The target is a metal-dependent phosphohydrolase from Prevotella, or possibly one domain of it.

Target sequence: MINLNELREKATQIAIKVHKGQVDKGGHDYIYHPLRVEAKSNSFEEKIVALLHDTVEDGGIAAEYLLMLGFPQNIVNTVLAVSRREEEDYFDFIQRCKENPIGRVVKICDLEDNMDITRLNELTEKDIN

Starting nanobody: QVQLVESGGGLVQPGGSLRLSCAASGFTLEDSYMTWVRQAPGKGPEWIADILLLVPTYRDDSTKGRFTISRDNAKNTLYLQMTSLKPEDTALYYCTALGGIFNPEERPRKYRGPGTQVTVSS

Structure prediction before any mutation:
Amino acid sequence: MINLNELREKATQIAIKVHKGQVDKGGHDYIYHPLRVEAKSNSFEEKIVALLHDTVEDGGIAAEYLLMLGFPQNIVNTVLAVSRREEEDYFDFIQRCKENPIGRVVKICDLEDNMDITRLNELTEKDIN
Amino acid sequence: QVQLVESGGGLVQPGGSLRLSCAASGFTLEDSYMTWVRQAPGKGPEWIADILLLVPTYRDDSTKGRFTISRDNAKNTLYLQMTSLKPEDTALYYCTALGGIFNPEERPRKYRGPGTQVTVSS
Repeated sequence: MINLNELREKATQIAIKVHKGQVDKGGHDYIYHPLRVEAKSNSFEEKIVALLHDTVEDGGIAAEYLLMLGFPQNIVNTVLAVSRREEEDYFDFIQRCKENPIGRVVKICDLEDNMDITRLNELTEKDIN
Repeated sequence: QVQLVESGGGLVQPGGSLRLSCAASGFTLEDSYMTWVRQAPGKGPEWIADILLLVPTYRDDSTKGRFTISRDNAKNTLYLQMTSLKPEDTALYYCTALGGIFNPEERPRKYRGPGTQVTVSS
């Protein structure tokens, strides 16, 4: 029997490892983005995908290795669905996220975090500098 | 040279306990995906538990609650604590490692030890 909370703890540590030393445009540790996205989500499956959603796109871990690490196929498929592909049309990407029930929730939470007025203000200040 | 060497097996009575060790040399366990696997004669391999970044996952309901995976990064050693042993736990126990999973410039490498025999019998 799969213990989803054990997998969520594993996903947390993978995200911490992969994003170590990364910063957002506001100069804060990048790890807080997936942690905030995870906090906005509800189910353990959503939380696991939220924690991992940038790890494949950022090249920190190949999606195939997530299966070897014990993540179920549906979770790995969702991480892939919410990872934008090279040269993919943005509309096509958003439609793919919407078609995945877990991915849809995670992508909404992701967009809400990216549109935080505090972070937008900090990015504008850095862009001017 | 990468090596994994298991120890701590042997003959034990039902209800007994054993602690298996898997000593690694030639690579660092800390960033590696480590697994305990067992194989009884004439049966396929059974994945018991794994550990990544100090987070264990237990894959086998028949051993869950009785077997505990852990590691000591300072000693570069993986452990399997087994309690309430049953005759059906009789098998060759070995560890595996998947290293390099967080290094984008290397392909992951898989390693396996020769194993240590555990025999549970009256």

The target's site is mostly helical, with hydrophobic Ile14, Val18, Tyr65, Met68 and Leu69 alongside charged Lys10 and Lys17. Numbering runs sequentially along each chain, without an antibody scheme.

All structures and binding changes here are computed, not measured in the lab. Each mutant is made from the best nanobody so far, the incumbent, and compared with it.

## L53R

Imagine the binder with only L53R, in CDR2. How would its affinity compare? It is predicted to be far lower. Leu53 rests against the target's Gln13 and Lys17, and with arginine no reliable pose emerges. Repulsion from Lys17 may contribute.

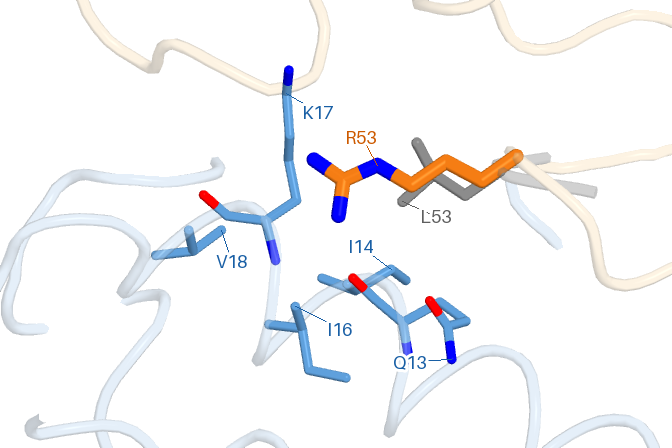
L53R, with the old side chain gray, the new one orange, and target residues including Gln13 and Lys17 blue. These views use one predicted model apiece and draw its polar contacts as dashes; only those that persist from model to model count as bonds in the text.

## R107E and P108L

Would the nanobody bind better or worse after R107E and P108L in CDR3? Better, by prediction, so this mutant becomes the incumbent. Pro108 touches the target's Tyr65, while Leu108 also reaches Met68, plausibly burying more hydrophobic surface. Position 107 makes no lasting contact either way, though the two effects aren't separated.

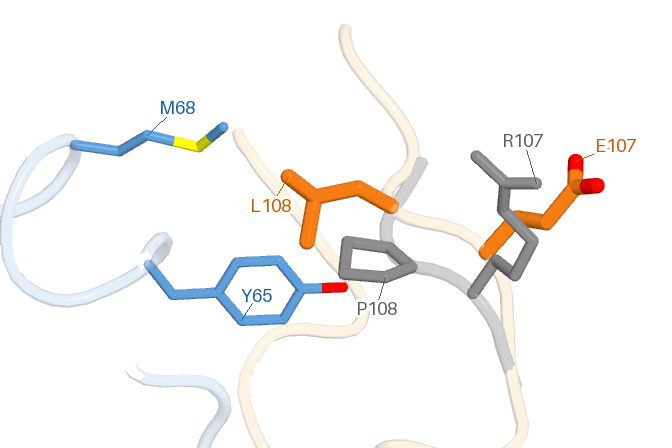
P108L and R107E, with target Tyr65 and Met68.

## L108S and R109Y

Are L108S and R109Y in CDR3 a gain or a loss? A predicted loss. Ser108 only grazes the target's Tyr65 and gives up Met68. Neither arginine nor tyrosine at 109 engages the target steadily, so the lost packing is the likelier cause.

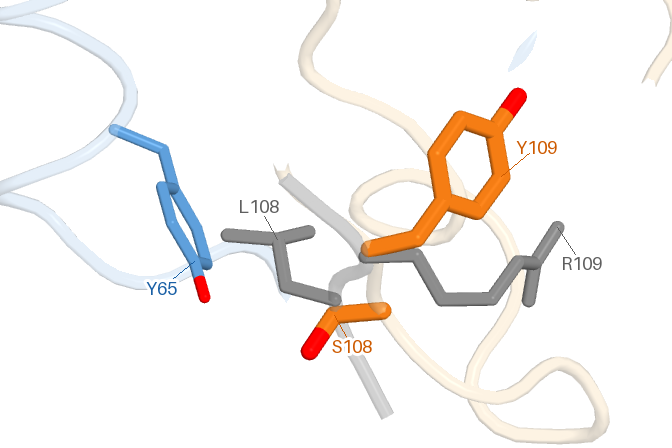
L108S and R109Y, with target Tyr65.

## Y33D, Y58G and L108I

Do Y33D, Y58G and L108I impair binding? Yes, severely in the model, which finds no convincing pose. In the incumbent, CDR1's Tyr33 covers target Leu69, the backbone of CDR2's Tyr58 hydrogen-bonds to target Glu6, and Leu108 meets target Tyr65 and Met68. Aspartate may suit a hydrophobic neighbor poorly, but any of these mutations could be responsible.

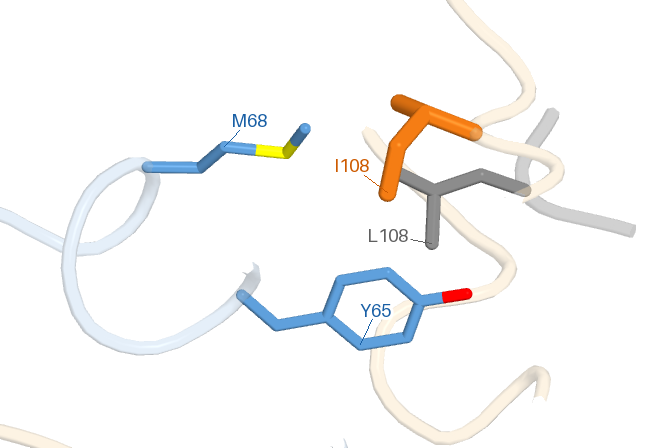
L108I overlaid on the incumbent's pose, with target Tyr65 and Met68.

## Y33H, L53F and F102I

How would binding shift with Y33H, L53F and F102I? It is expected to weaken sharply, and the pose becomes uncertain. CDR3's Phe102 lies against target Ile14, Lys17 and Val18, which isoleucine may cover less well. The binder's packing residues at 33 and 53 change too, so the cause stays open.

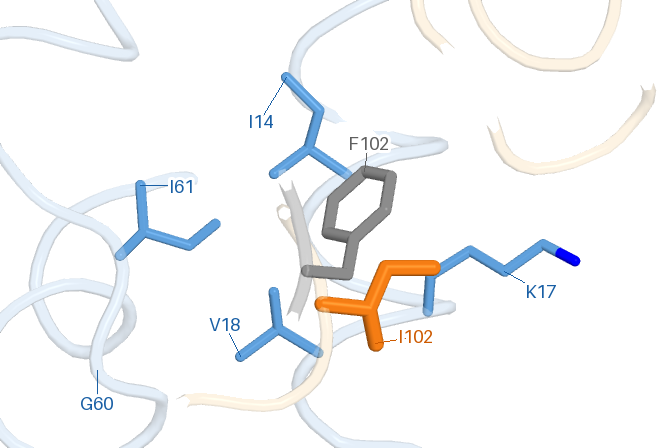
F102I, with target residues including Ile14, Lys17 and Val18.

## L108S

Suppose the only change is L108S. How would affinity compare? Predicted affinity is lower. Serine hydrogen-bonds to the target's Tyr65 and still sits against it, but loses Met68. The polar contact apparently cannot replace leucine's broader hydrophobic coverage.

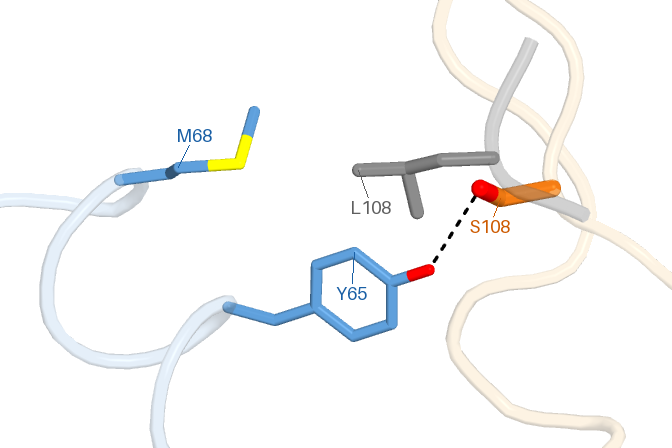
L108S, with target Tyr65 and Met68.

## L54G, R59S and G99T

Does the nanobody bind more or less tightly after L54G and R59S in CDR2, plus G99T in CDR3? More tightly, by prediction, and all three carry forward. Arg59 leans on the target's Ile2, whereas Ser59 has no steady partner, and positions 54 and 99 have none before or after. The contacts don't explain this gain.

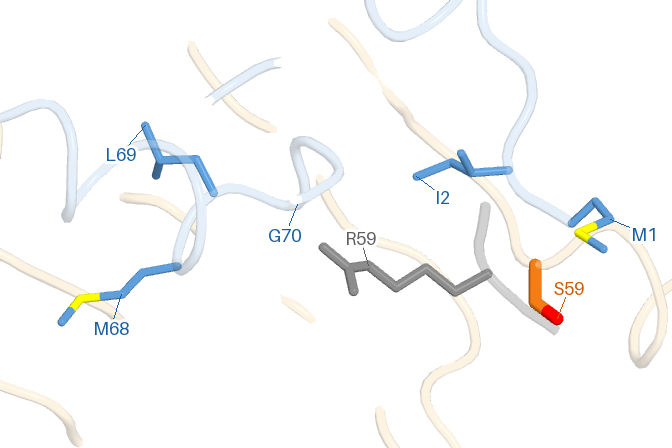
R59S, with target residues including Met1, Ile2 and Gly70.

## Y33L, L53T and T57R

Do Y33L, L53T and T57R add up to a gain or a loss? A large computed loss, without a dependable pose. CDR2's Thr57 hydrogen-bonds to target Lys10, so arginine could bring like charges together. Smaller side chains at 33 and 53 may also sacrifice packing.

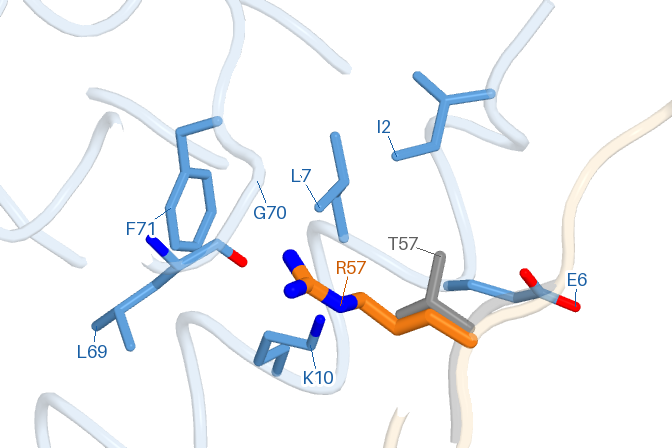
T57R overlaid on the incumbent's pose, near target Glu6, Leu7 and Lys10.

## S59R, N103G and L108S

Is binding impaired by S59R, N103G and L108S? Yes, modelled binding falls steeply. Arg59 reaches target Ile2 and the backbone of Met68, but Ser108 trades leucine's packing for a hydrogen bond to target Tyr65. CDR3's position 103 has no stable contact either way. L108S is unfavorable alone, so it probably explains part of the drop.

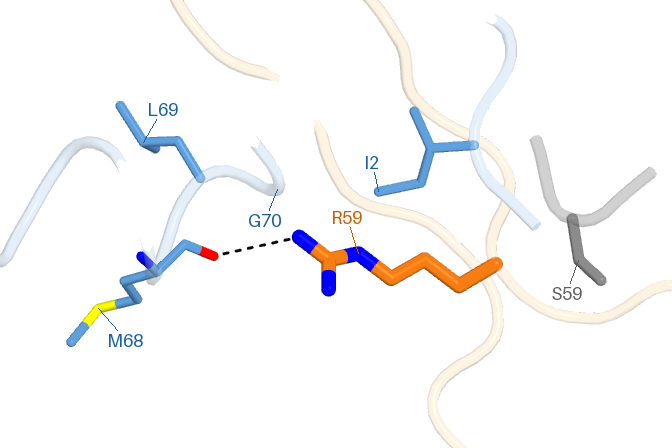
S59R, with target Ile2, Met68, Leu69 and Gly70.

## T57V

How would binding shift if the binder took on T57V? It is predicted to strengthen, giving a new incumbent. Valine swaps threonine's hydroxyl for a methyl, giving up the hydrogen bond to target Lys10 and nestling against Glu6, Leu7 and Lys10. The binder's framework Trp47 also picks up target Ile2. The target's Leu7 and the lysine's hydrocarbon stem seem to favor a nonpolar partner.

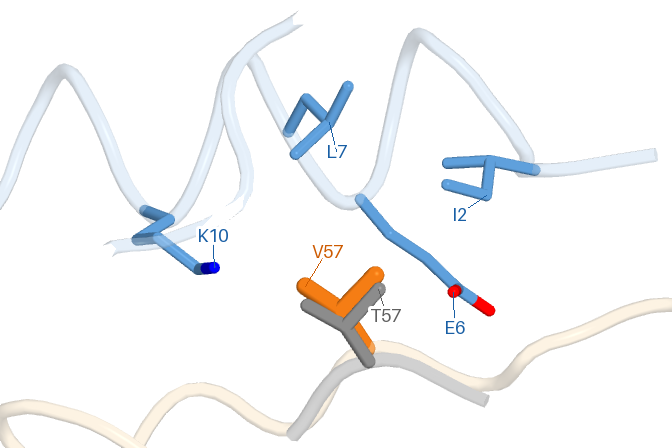
T57V, with target Ile2, Glu6, Leu7 and Lys10.

## V57T, S59R and L108S

Picture the incumbent with V57T, S59R and L108S. Where would its affinity stand? Far lower, by prediction. Thr57 exchanges valine's packing for the hydrogen bond to target Lys10, Arg59 merely brushes target Gly70, and Ser108 loses target Met68. Threonine and serine each fare worse at these positions in single comparisons, so their costs probably combine.

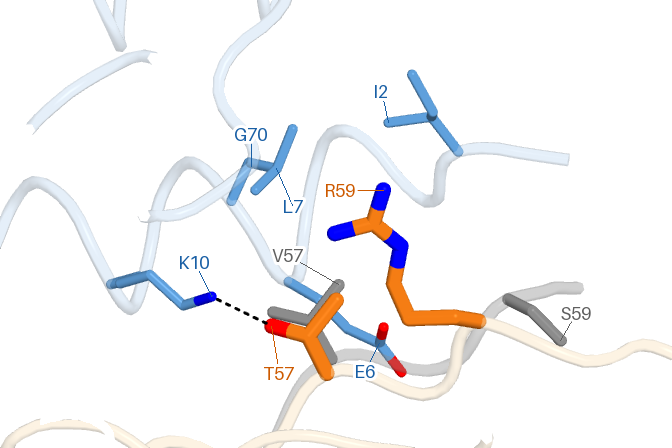
V57T and S59R, with target residues including Leu7, Lys10 and Gly70.

## L53Y and Y58F

Would the nanobody bind better or worse after L53Y and Y58F? Much worse, in the model. Phe58 keeps the backbone hydrogen bond to target Glu6. Tyr53 retains target Gln13 and Lys17 but loses Ile14, and the binder's Asp31 loses its salt bridge to Lys17. That suggests the ring fits poorly at 53, though neither mutation is tested alone.

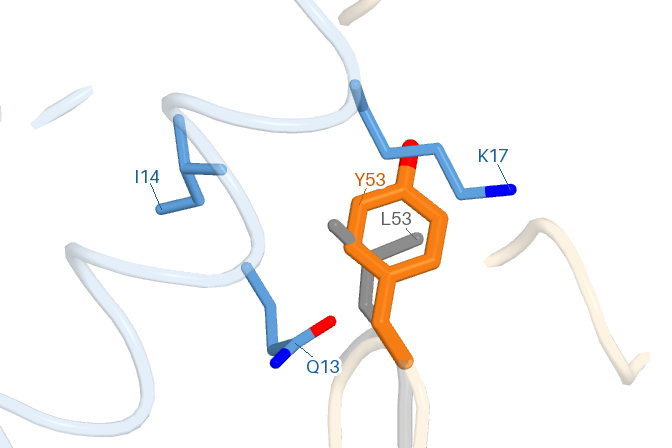
L53Y, with target Gln13, Ile14 and Lys17.

## F102Q

Is F102Q a gain or a loss? A large predicted loss. In the incumbent, Phe102 spans the target's Lys17, Val18 and Ile61, whereas the mutant cannot be placed reliably. A polar amide is presumably a poor substitute for an aromatic ring on this largely greasy patch.

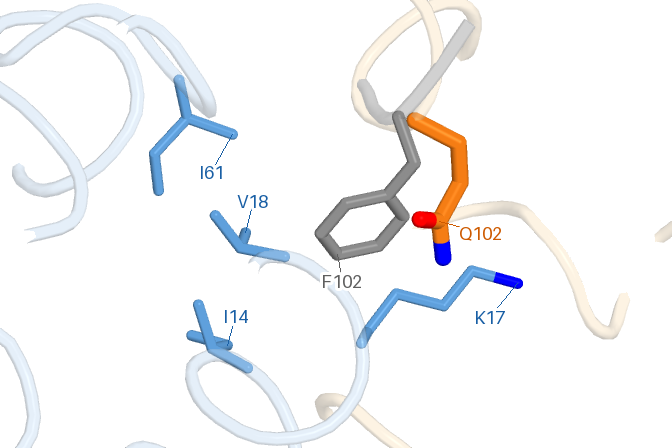
F102Q overlaid on the incumbent's pose, with target Ile14, Lys17, Val18 and Ile61.

## V55M

Does V55M in CDR2 impair binding? Yes, predicted binding suffers badly. Methionine touches the same target residues as valine (Glu9, Lys10 and Gln13), so the contacts offer no explanation. Its longer, more flexible chain may simply fit less snugly.

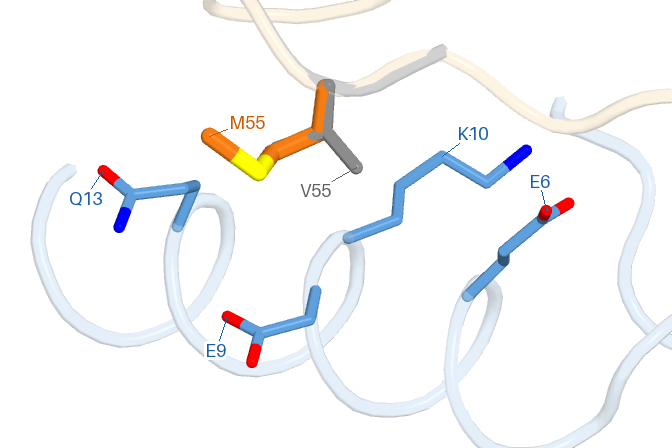
V55M, with target Glu6, Glu9, Lys10 and Gln13.

## Y33H, L52V and L53S

Which way would binding move with Y33H, L52V and L53S? It is expected to weaken greatly, and no trustworthy pose results. CDR2's Leu52 bridges target Lys10, Ile14 and Leu69, while the binder's Tyr33 shares Leu69 and its Leu53 shares Ile14. Shrinking them together probably hollows out this hydrophobic cluster.

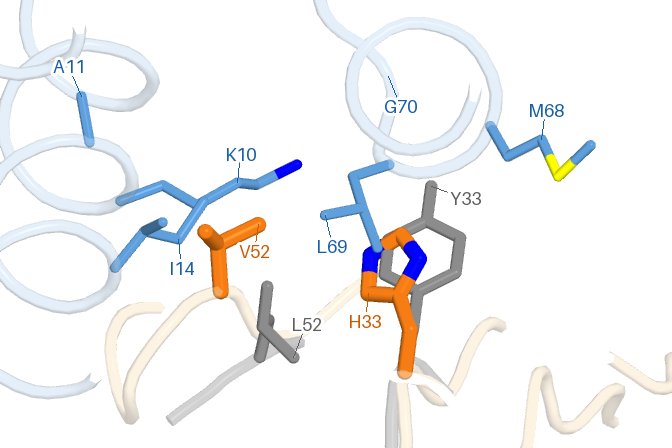
L52V and Y33H overlaid on the incumbent's pose, near target Lys10, Ile14 and Leu69.

## S59R and L98R

Consider a version differing only by S59R and L98R. How would its affinity compare? Computed affinity is far lower. Arg59 hydrogen-bonds to the backbone of target Gly70 but brings its positive charge close to Lys10. Arg98 in CDR3 still touches target Met68, though a charged residue may suit it less than leucine does. Framework contacts with target Ile2 and Glu6 also disappear, and either mutation could be to blame.

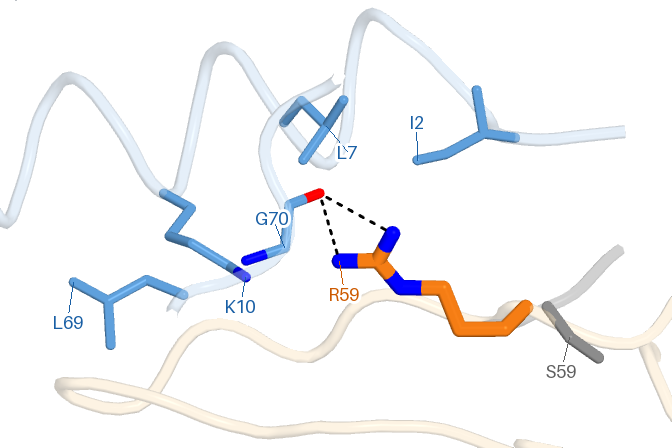
S59R, with target residues including Ile2, Lys10 and Gly70.

## What this target wants

The best design is the T57V mutant, which also carries L54G, R59S, G99T, R107E and P108L. It is predicted to bind far better than the starting nanobody, with a confidently modelled interface.

Final sequence: QVQLVESGGGLVQPGGSLRLSCAASGFTLEDSYMTWVRQAPGKGPEWIADILLGVPVYSDDSTKGRFTISRDNAKNTLYLQMTSLKPEDTALYYCTALTGIFNPEEELRKYRGPGTQVTVSS

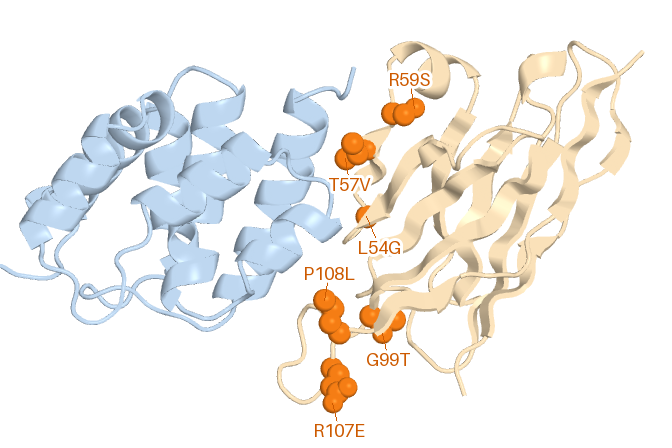
The final complex, with the target pale blue, the binder pale orange and the mutated side chains as orange spheres.

The predictions favor aliphatic CDR2 side chains against the target's helical stretch from Glu6 to Lys17: leucines at 52 and 53, and valines at 55 and 57. They also favor an aromatic Phe102 over target Val18 and Ile61, and Leu108 across target Tyr65 and Met68. The binder's Tyr33, Leu98 and Ile101 cover target Met68 and Leu69, while its Asp31, Asp50 and Lys64 pair with target Lys17, Lys10 and Glu6 respectively, though none of these binder positions is tested alone.

The same predictions argue against arginine at 53, methionine at 55 and glutamine at 102. Arginine at 57 or 59 and aromatic rings at 53 are also suspect, but only from combined mutations. At both 57 and 108, the predictions prefer fitted hydrophobic packing to a small polar side chain, even one that makes a hydrogen bond.